A phenylalanine on a strand, just past a run of three prolines, marks the site studied here on an acetyltransferase (GNAT) domain-containing protein from Alphaproteobacteria.

The target sequence: MAEYPLVTGHAAWVALATPPPGIAFAREEGRLDPAEYTALVRASGLVRPVDDAARMAAMVAGSNLIVTARDATGRLLGAARSFTDFAYGCYLSDLCVDPAGQGQGIGRALIAETKRILGPGCMLLLLSAPDPMTWYPKLGMERVANGFIIRRDG

The starting design, a 71-residue minibinder: MEVEELRKELKEKAKELAERGLKNAKLDTNNPSVWMLGFDDAKGRSIFVGAIRDSAEQLEFMIKIAKKALK

Predicted structure:
Amino acid sequence: MAEYPLVTGHAAWVALATPPPGIAFAREEGRLDPAEYTALVRASGLVRPVDDAARMAAMVAGSNLIVTARDATGRLLGAARSFTDFAYGCYLSDLCVDPAGQGQGIGRALIAETKRILGPGCMLLLLSAPDPMTWYPKLGMERVANGFIIRRDG
Amino acid sequence: MEVEELRKELKEKAKELAERGLKNAKLDTNNPSVWMLGFDDAKGRSIFVGAIRDSAEQLEFMIKIAKKALK
């Protein structure tokens, strides 16, 4: 079984927080249009309740850290939508990249930029969908065995 | 515009961002291929953009972002 080296330490993750050339990262919590975000989620293939406009809007409004990736025309090519206290823990709920922006390292860089914003004392945690389960170890993220869940209905 | 002129303008814009009082303004030129501009906007929210140092198009984009923040 192939094992990928871990990226350990905050400074190592900060070094990876480089937007691909021609891409700007910005924080847009509190001002991101839910319809624009929903279109990104739909295009990315991430399974979310994209046909329930009220629920999608609640998800955007309820998140206190949203890092976007936009190109020079202002097109939203990616986003990392998270919940955090900025002091100890952060849950990265959605990582989305438009197919037009895939292959440039936007997803990896959004994770690293999120970690850079959080600071050294704040962990970044996520749950992977089945398909990308092998992608996060390739980025250097540690798999943990101590997670527990009460599933949502729908 | 020539890449060298764009790089000079970008250094000037990065200095202007700091003089305007936007926090954490920094133009990082240490990478031999890519320049990185970072700063917090007037609302304290981080902006971070990269450009290939030899790409006029990408340097112009980075300058445009700086100019927008200075308006």

All structures and effects on binding below are computed rather than measured, and may be mistaken. Each variant is made from the best binder so far, the incumbent, and compared with it. Residues belong to the binder unless identified as the target's.

## Positions 48 and 50

The starting design has no reliable placement on the target. What do F48->T and G50->T, both in its third strand, do?

Predicted affinity is far higher, and this variant becomes the incumbent. T48 and T50 form backbone hydrogen bonds with target F25 and G22 respectively, and T50 rests against target P21. Threonine favors an extended backbone, so the pair probably helps the binder's strand line up along the target's.

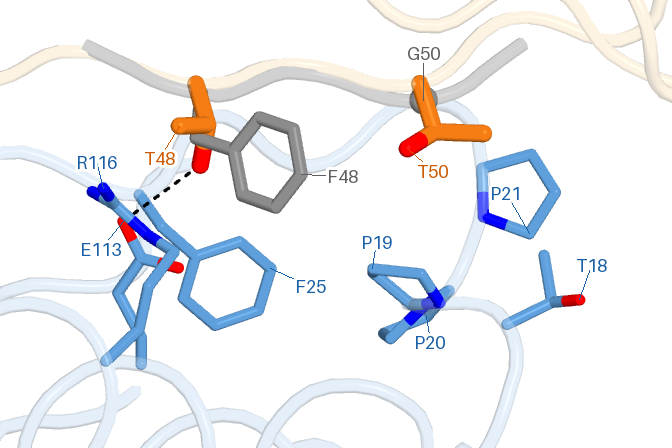
F48->T and G50->T near target P21, F25, E113 and R116, with old side chains gray, new ones orange and target residues blue. Only one of the repeated predictions is pictured each time, with dashes for its possible hydrogen bonds; the text follows the consensus of the predictions, so the two can differ.

## Positions 50, 61 and 69

T50 meets target P21 and G22. In the second helix, F61 covers target G22, I23, A24, D71 and A72, while A69 has no lasting contact. How do T50->S, F61->E and A69->I fare?

They come out far behind in the prediction, with no dependable binding mode. Putting a charge where an aromatic ring was packed is a plausible cause, though serine may also support the strand less well.

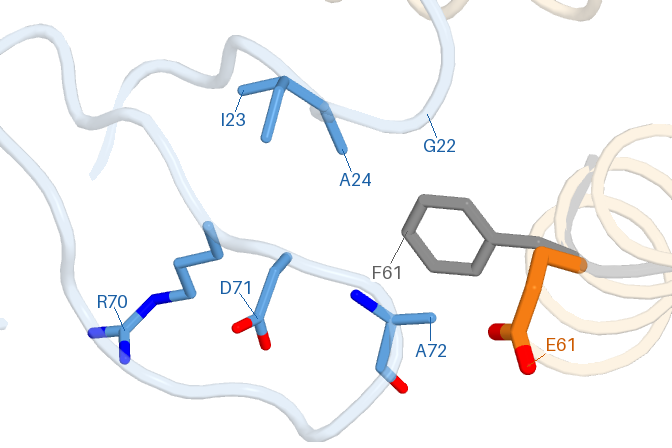
F61->E overlaid on the earlier pose, beside target G22, I23, A24, D71 and A72.

## Positions 48 and 58

T48 pairs with the backbone of target F25, and Q58, in the second helix, lies against target P21 and G22. What follows from T48->F and Q58->E?

The variant is predicted to bind much more weakly, and its placement becomes uncertain. Restoring phenylalanine may disturb the strand pairing, but the new charge at 58 could matter too.

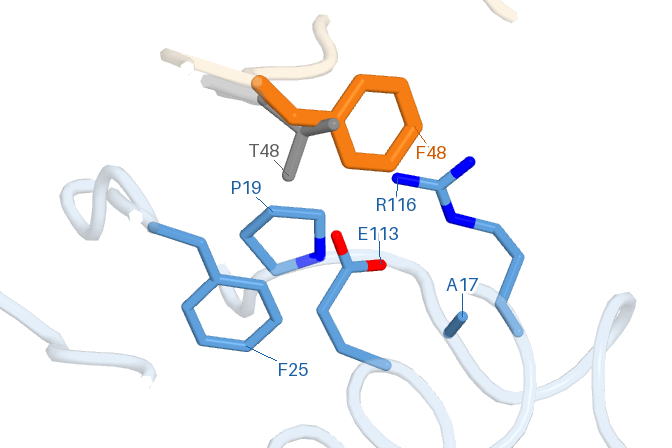
T48->F with target P19, F25, E113 and R116.

## Positions 51 and 65

A51 in the third strand grazes target P21, as I65 in the second helix does target A24. What is the effect of A51->F and I65->T?

Predicted affinity is far lower, and no clear complex emerges. The ring may be too bulky for position 51, although such faint contacts explain little.

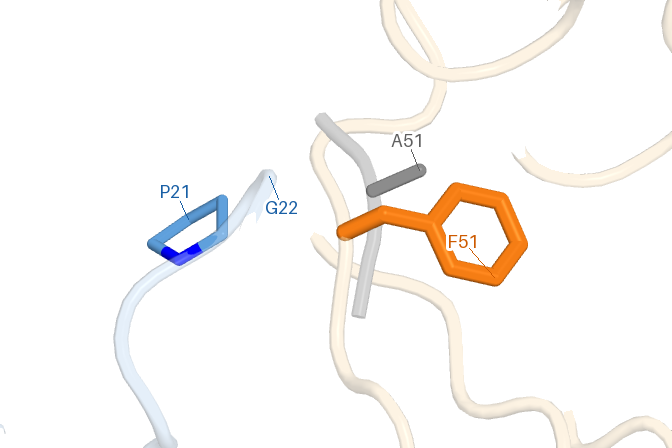
A51->F superimposed on the earlier pose, near target P21 and G22.

## Positions 34 and 58

V34 in the second strand brushes target P21, and Q58 touches target P21 and G22. Where do V34->H and Q58->I leave the design?

It falls far behind in the prediction and has no settled position. Isoleucine branches close to the backbone and may fit against the target loop less easily than flexible glutamine, though histidine could share the blame.

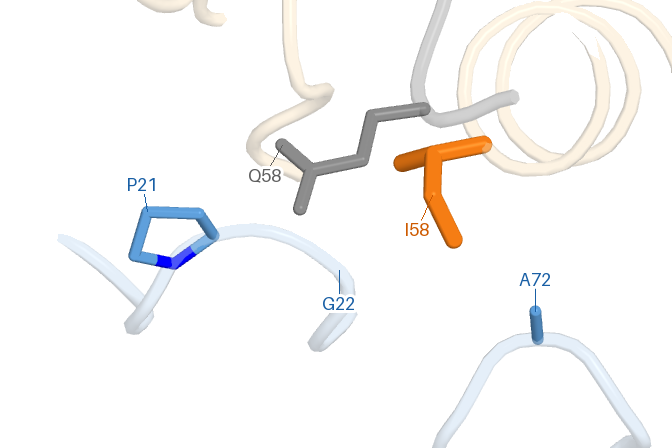
Q58->I beside target P21, G22 and A72.

## Positions 41 and 58

D41 in the second strand just reaches target R31, while Q58 lies on target P21 and G22. What happens with D41->R and Q58->W?

Binding is predicted to be much weaker, with no trustworthy arrangement of the chains. R41 may repel target R31, and tryptophan may crowd the proline loop.

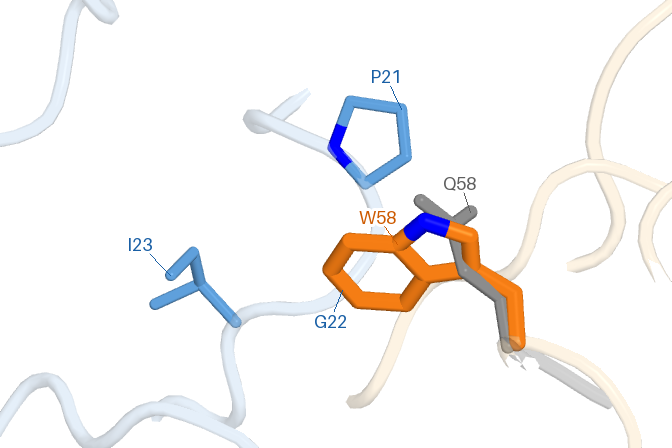
Q58->W placed on the earlier pose, with target P21, G22 and I23.

## Positions 45 and 61

R45 in the third strand leans on target R27 and hydrogen-bonds to the backbone of target E29, close to the like charge of target R31. F61 covers the patch around target A24. How do R45->N and F61->N compare?

Predicted affinity is much lower, and the binder has no definite placement. Short, polar asparagine probably cannot replace the packing surface of either larger residue.

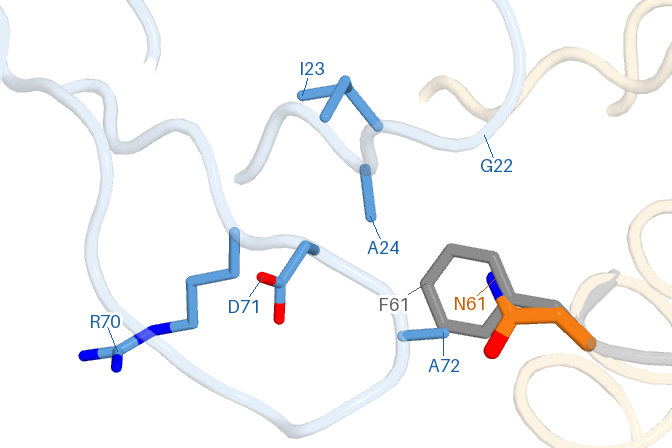
F61->N overlaid on the earlier pose, near target I23, A24, D71 and A72.

## Positions 41 and 51

D41 only skims target R31, as A51 does target P21. What comes of enlarging both with D41->E and A51->L?

This variant comes out far behind in the prediction, without a credible docking. Since the charge at 41 is preserved, crowding at 51 is a reasonable guess, consistent with the phenylalanine variant.

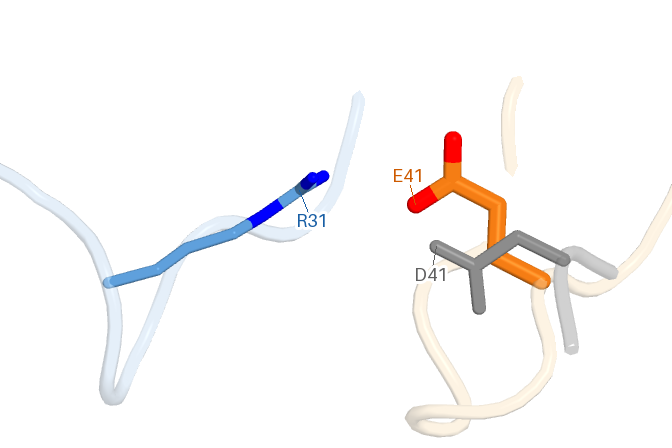
D41->E set on the earlier pose, beside target R31.

## Positions 51 and 61

A51 sits at the edge of target P21, and F61 spans the patch from target G22 to A72. What if A51->L comes with F61->Q?

The pair is predicted to bind far more weakly, and its position is unresolved. Added bulk at 51, loss of the ring at 61, or both could be responsible.

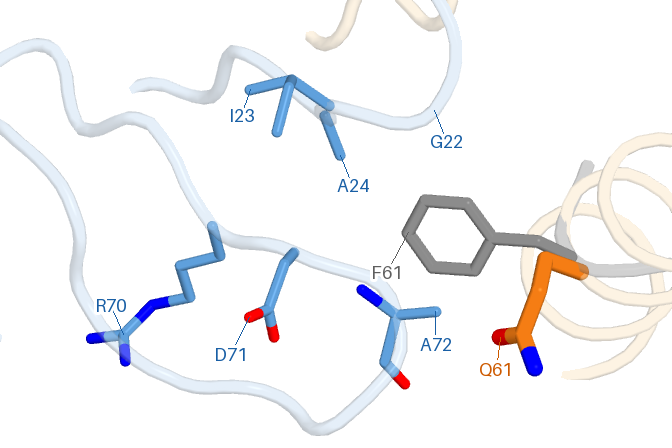
F61->Q superimposed on the earlier pose, with target G22, A24, D71 and A72.

## Positions 31 and 58

N31, in a loop, has no regular partner, whereas Q58 contacts target P21 and G22. What do N31->D and Q58->L bring?

Predicted affinity is far lower. D31 still finds no steady partner, and L58 keeps target G22 but loses target P21. Glutamine may fit this loop better, though that small difference hardly explains so large a drop.

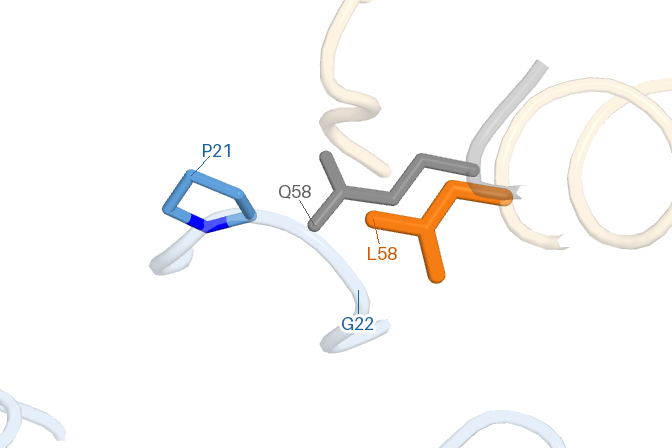
Q58->L next to target P21 and G22.

## Positions 45 and 61 again

R45 touches target R27 and E29, and F61 lies over a patch that includes target D71. How does the design respond to R45->H and F61->K?

It lands far behind in the prediction, with no reliable complex. Lysine might in principle pair with target D71, but this patch seems to prefer a broad nonpolar face. Histidine's effect cannot be separated out.

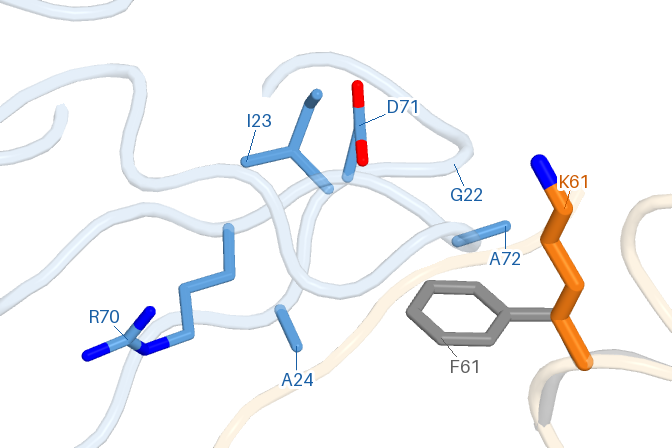
F61->K laid over the earlier pose, near target A24, R70, D71 and A72.

## Positions 38 and 45

G38 in the second strand makes no steady contact, and R45 touches target R27 and E29 near the positive target R31. What results from G38->R and R45->Y?

The variant is predicted to bind more tightly and becomes the incumbent. R38 forms a salt bridge with target E113 and lies against target R116 despite their like charges. Y45 spreads across target R27, E28, E29 and R31, keeping the hydrogen bond to the backbone of target E29. Nearby, S46 gains packing against target R27 and I117, and T48 against target E113. Both the reach to the target helix and the relief of repulsion at 45 could contribute.

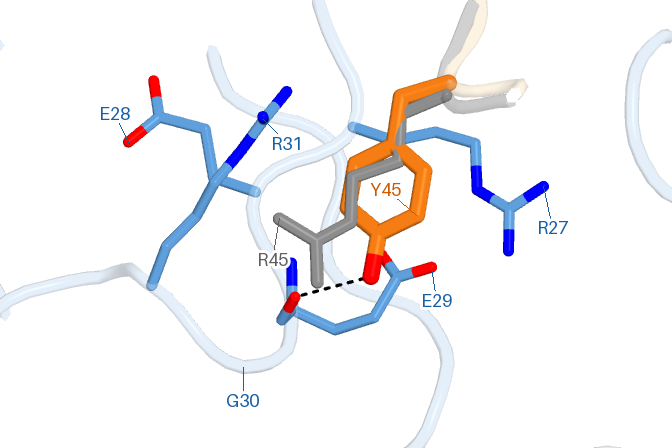
R45->Y among target R27, E28, E29 and R31.

## Positions 25 and 46

A25, in a loop, has no consistent contact. S46 pairs with the backbone of target R27, nestles against target R27 and I117, and hydrogen-bonds to target R116. What do A25->V and S46->A change?

Predicted affinity is much lower. V25 still lacks a partner, and A46 only grazes target F25, A26 and R116. V34, T48 and T50 gain contacts on the target's proline loop, but M36 loses target P19, and R38 loses target E113 and R116. The serine hydroxyl may help hold the binder against the target helix.

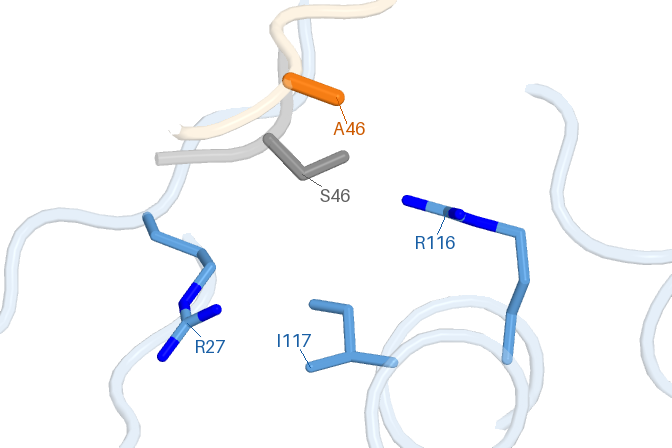
S46->A with target R27, R116 and I117.

## Positions 45, 51 and 58

Y45 covers target R27, E28, E29 and R31, while A51 and Q58 meet target P21, the former only lightly. How do Y45->D, A51->T and Q58->S turn out?

Together they trail far behind in the prediction and leave the placement in doubt. Aspartate gives up the ring and may be repelled by target E28 and E29, although any of the mutations could contribute.

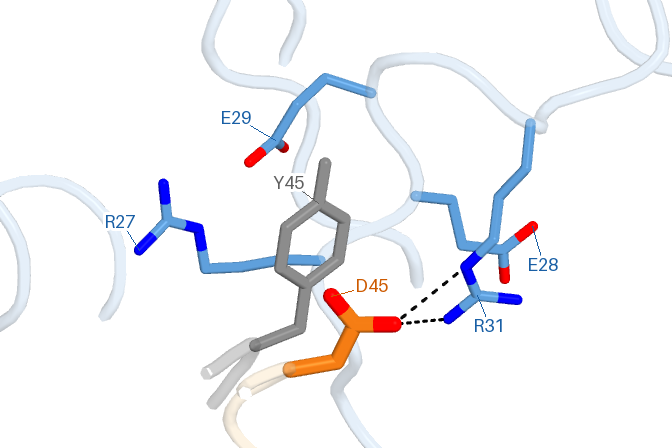
Y45->D beside target R27, E28, E29 and R31.

## Positions 41 and 46

In this incumbent, D41 forms a salt bridge with target R31, and S46 contacts target R27, R116 and I117. What about D41->W with S46->D?

Much weaker binding is predicted. W41 has no stable partner. D46 keeps its backbone pairing and packing with target R27 but loses target R116 and I117, and contacts rearrange elsewhere. The missing salt bridge probably hurts, and aspartate may fit poorly at 46 despite the nearby arginines.

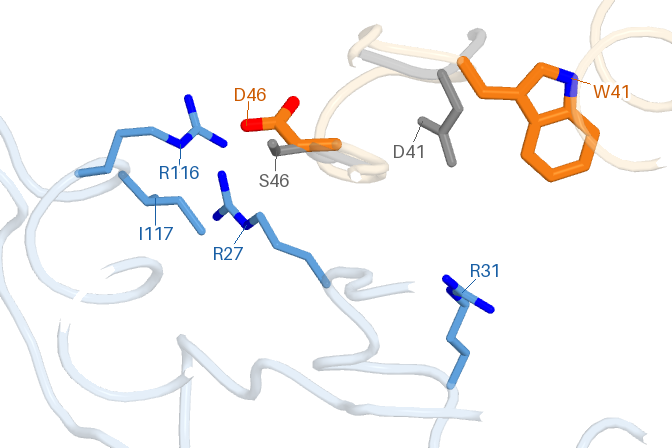
S46->D and D41->W near target R27, R31, R116 and I117.

## Positions 38 and 45 again

R38 engages target E113 and R116, and Y45 lies along target R27, E28, E29 and R31. Where do R38->K and Y45->N lead?

Predicted affinity drops far below the incumbent's, and no convincing arrangement remains. Lysine keeps the charge but lacks arginine's flat end group, and asparagine is much smaller than tyrosine, so packing may suffer at both positions.

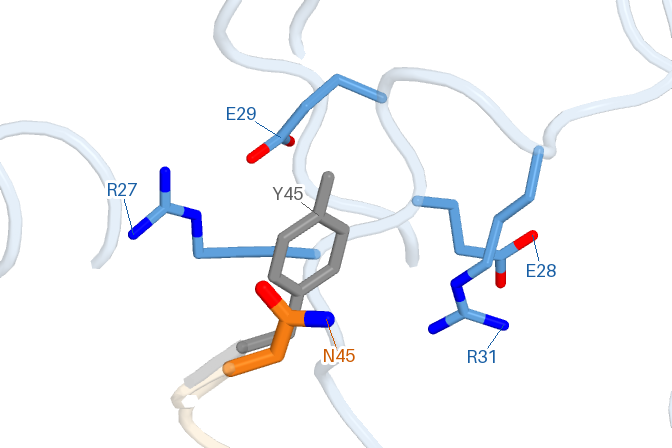
Y45->N with target R27, E28, E29 and R31.

## Positions 45 and 58

Y45 rests on the charged stretch around target E29, and Q58 on target P21 and G22. What happens after Y45->K and Q58->V?

The variant is predicted to bind far more weakly. K45 makes a salt bridge with target E29 but sits near the like charge of target R31, and V58 has no lasting contact. The binder shifts, so that T50 pairs with target F25 and R38 loses target E113 and R116. The new salt bridge apparently cannot make up for the disturbed alignment.

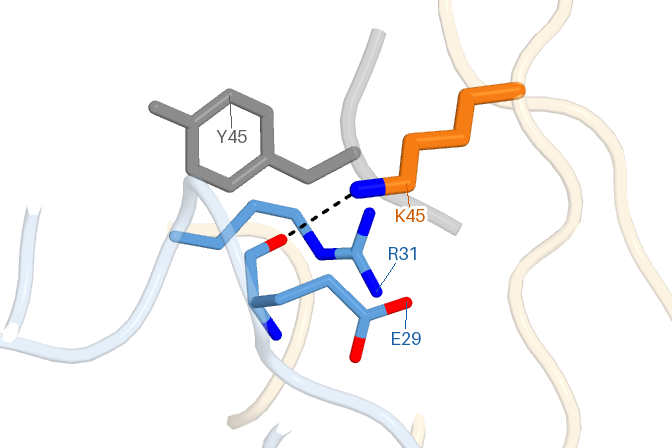
Y45->K near target E29 and R31, with the old binder overlaid on the new pose.

## Positions 43, 47 and 52

K43, in a loop, just reaches target R31. In the third strand, I47 brushes target F25 and A26, and I52 rests on target P21. How do K43->D, I47->V and I52->E fare?

They come out ahead in the prediction, and all are carried forward. D43 forms a salt bridge with target R31, while V47 and E52 keep their predecessors' contacts. The charge reversal at 43 is the most visible explanation, but no variant tests it alone.

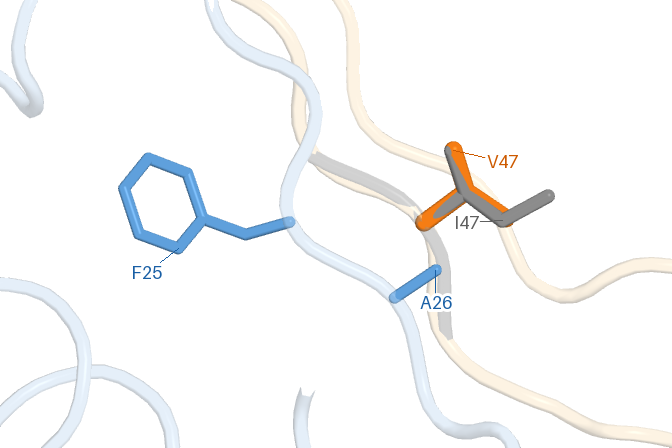
I47->V beside target F25 and A26.

## Positions 31, 38 and 58

N31 now grazes target T18, R38 engages target E113 and R116, and Q58 touches target P21 and G22. What do N31->S, R38->E and Q58->Y do?

Predicted affinity is far lower, with no well-defined complex. Glutamate at 38 would probably repel target E113, and tyrosine may fit poorly at 58.

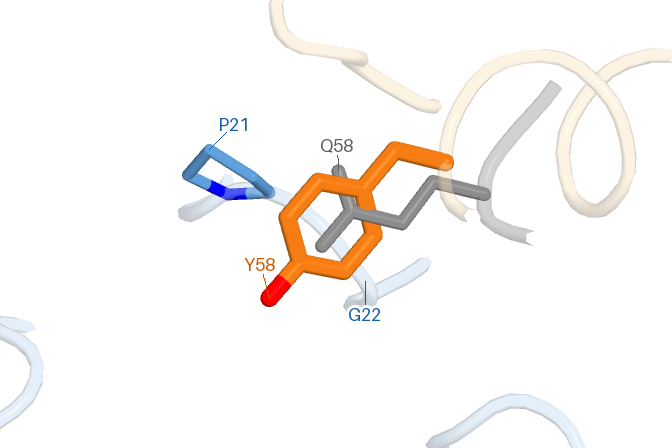
Q58->Y next to target P21 and G22.

## What the target wants

The best design overall combines F48->T, G50->T, G38->R, R45->Y, K43->D, I47->V and I52->E. It has a confidently modelled interface and is predicted to bind far more tightly than the start.

Its sequence: MEVEELRKELKEKAKELAERGLKNAKLDTNNPSVWMLRFDDADGYSVTVTAERDSAEQLEFMIKIAKKALK

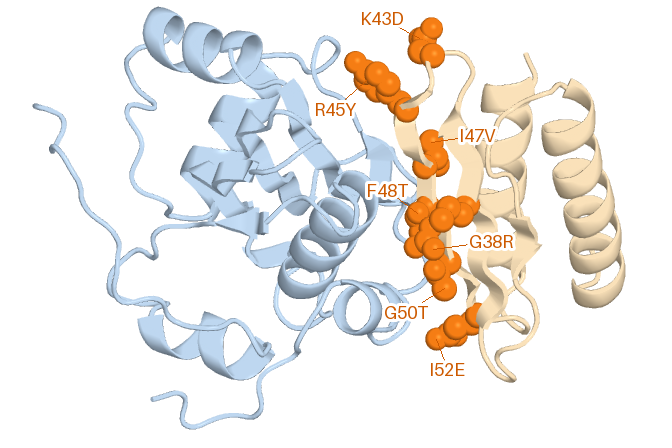
The final complex, with the target pale blue, the binder pale orange and side chains that differ from the start as orange spheres.

The predictions favor a binder strand that pairs with the target's backbone, with S46, T48 and T50 opposite target R27, F25 and G22. Small hydroxyl side chains suit these positions: in the final model, S46 hydrogen-bonds to target R116, and T48 to target E113 and R116.

Around that strand, they favor aromatic rings, with Y45 across the charged stretch from target R27 to R31 and F61 on the patch around target A24 and A72. They also favor matched charges, with R38 facing target E113, and D41 and D43 facing target R31. M36, E52 and Q58 cover the target's proline loop.

The predictions argue against polar or charged replacements for F61, small or charged residues at 45, anything larger than alanine at 51, and giving up R38, D41, S46 or Q58. Every variant carried several mutations, so these warnings are firmest where the pattern recurs, as at positions 45, 51, 58 and 61.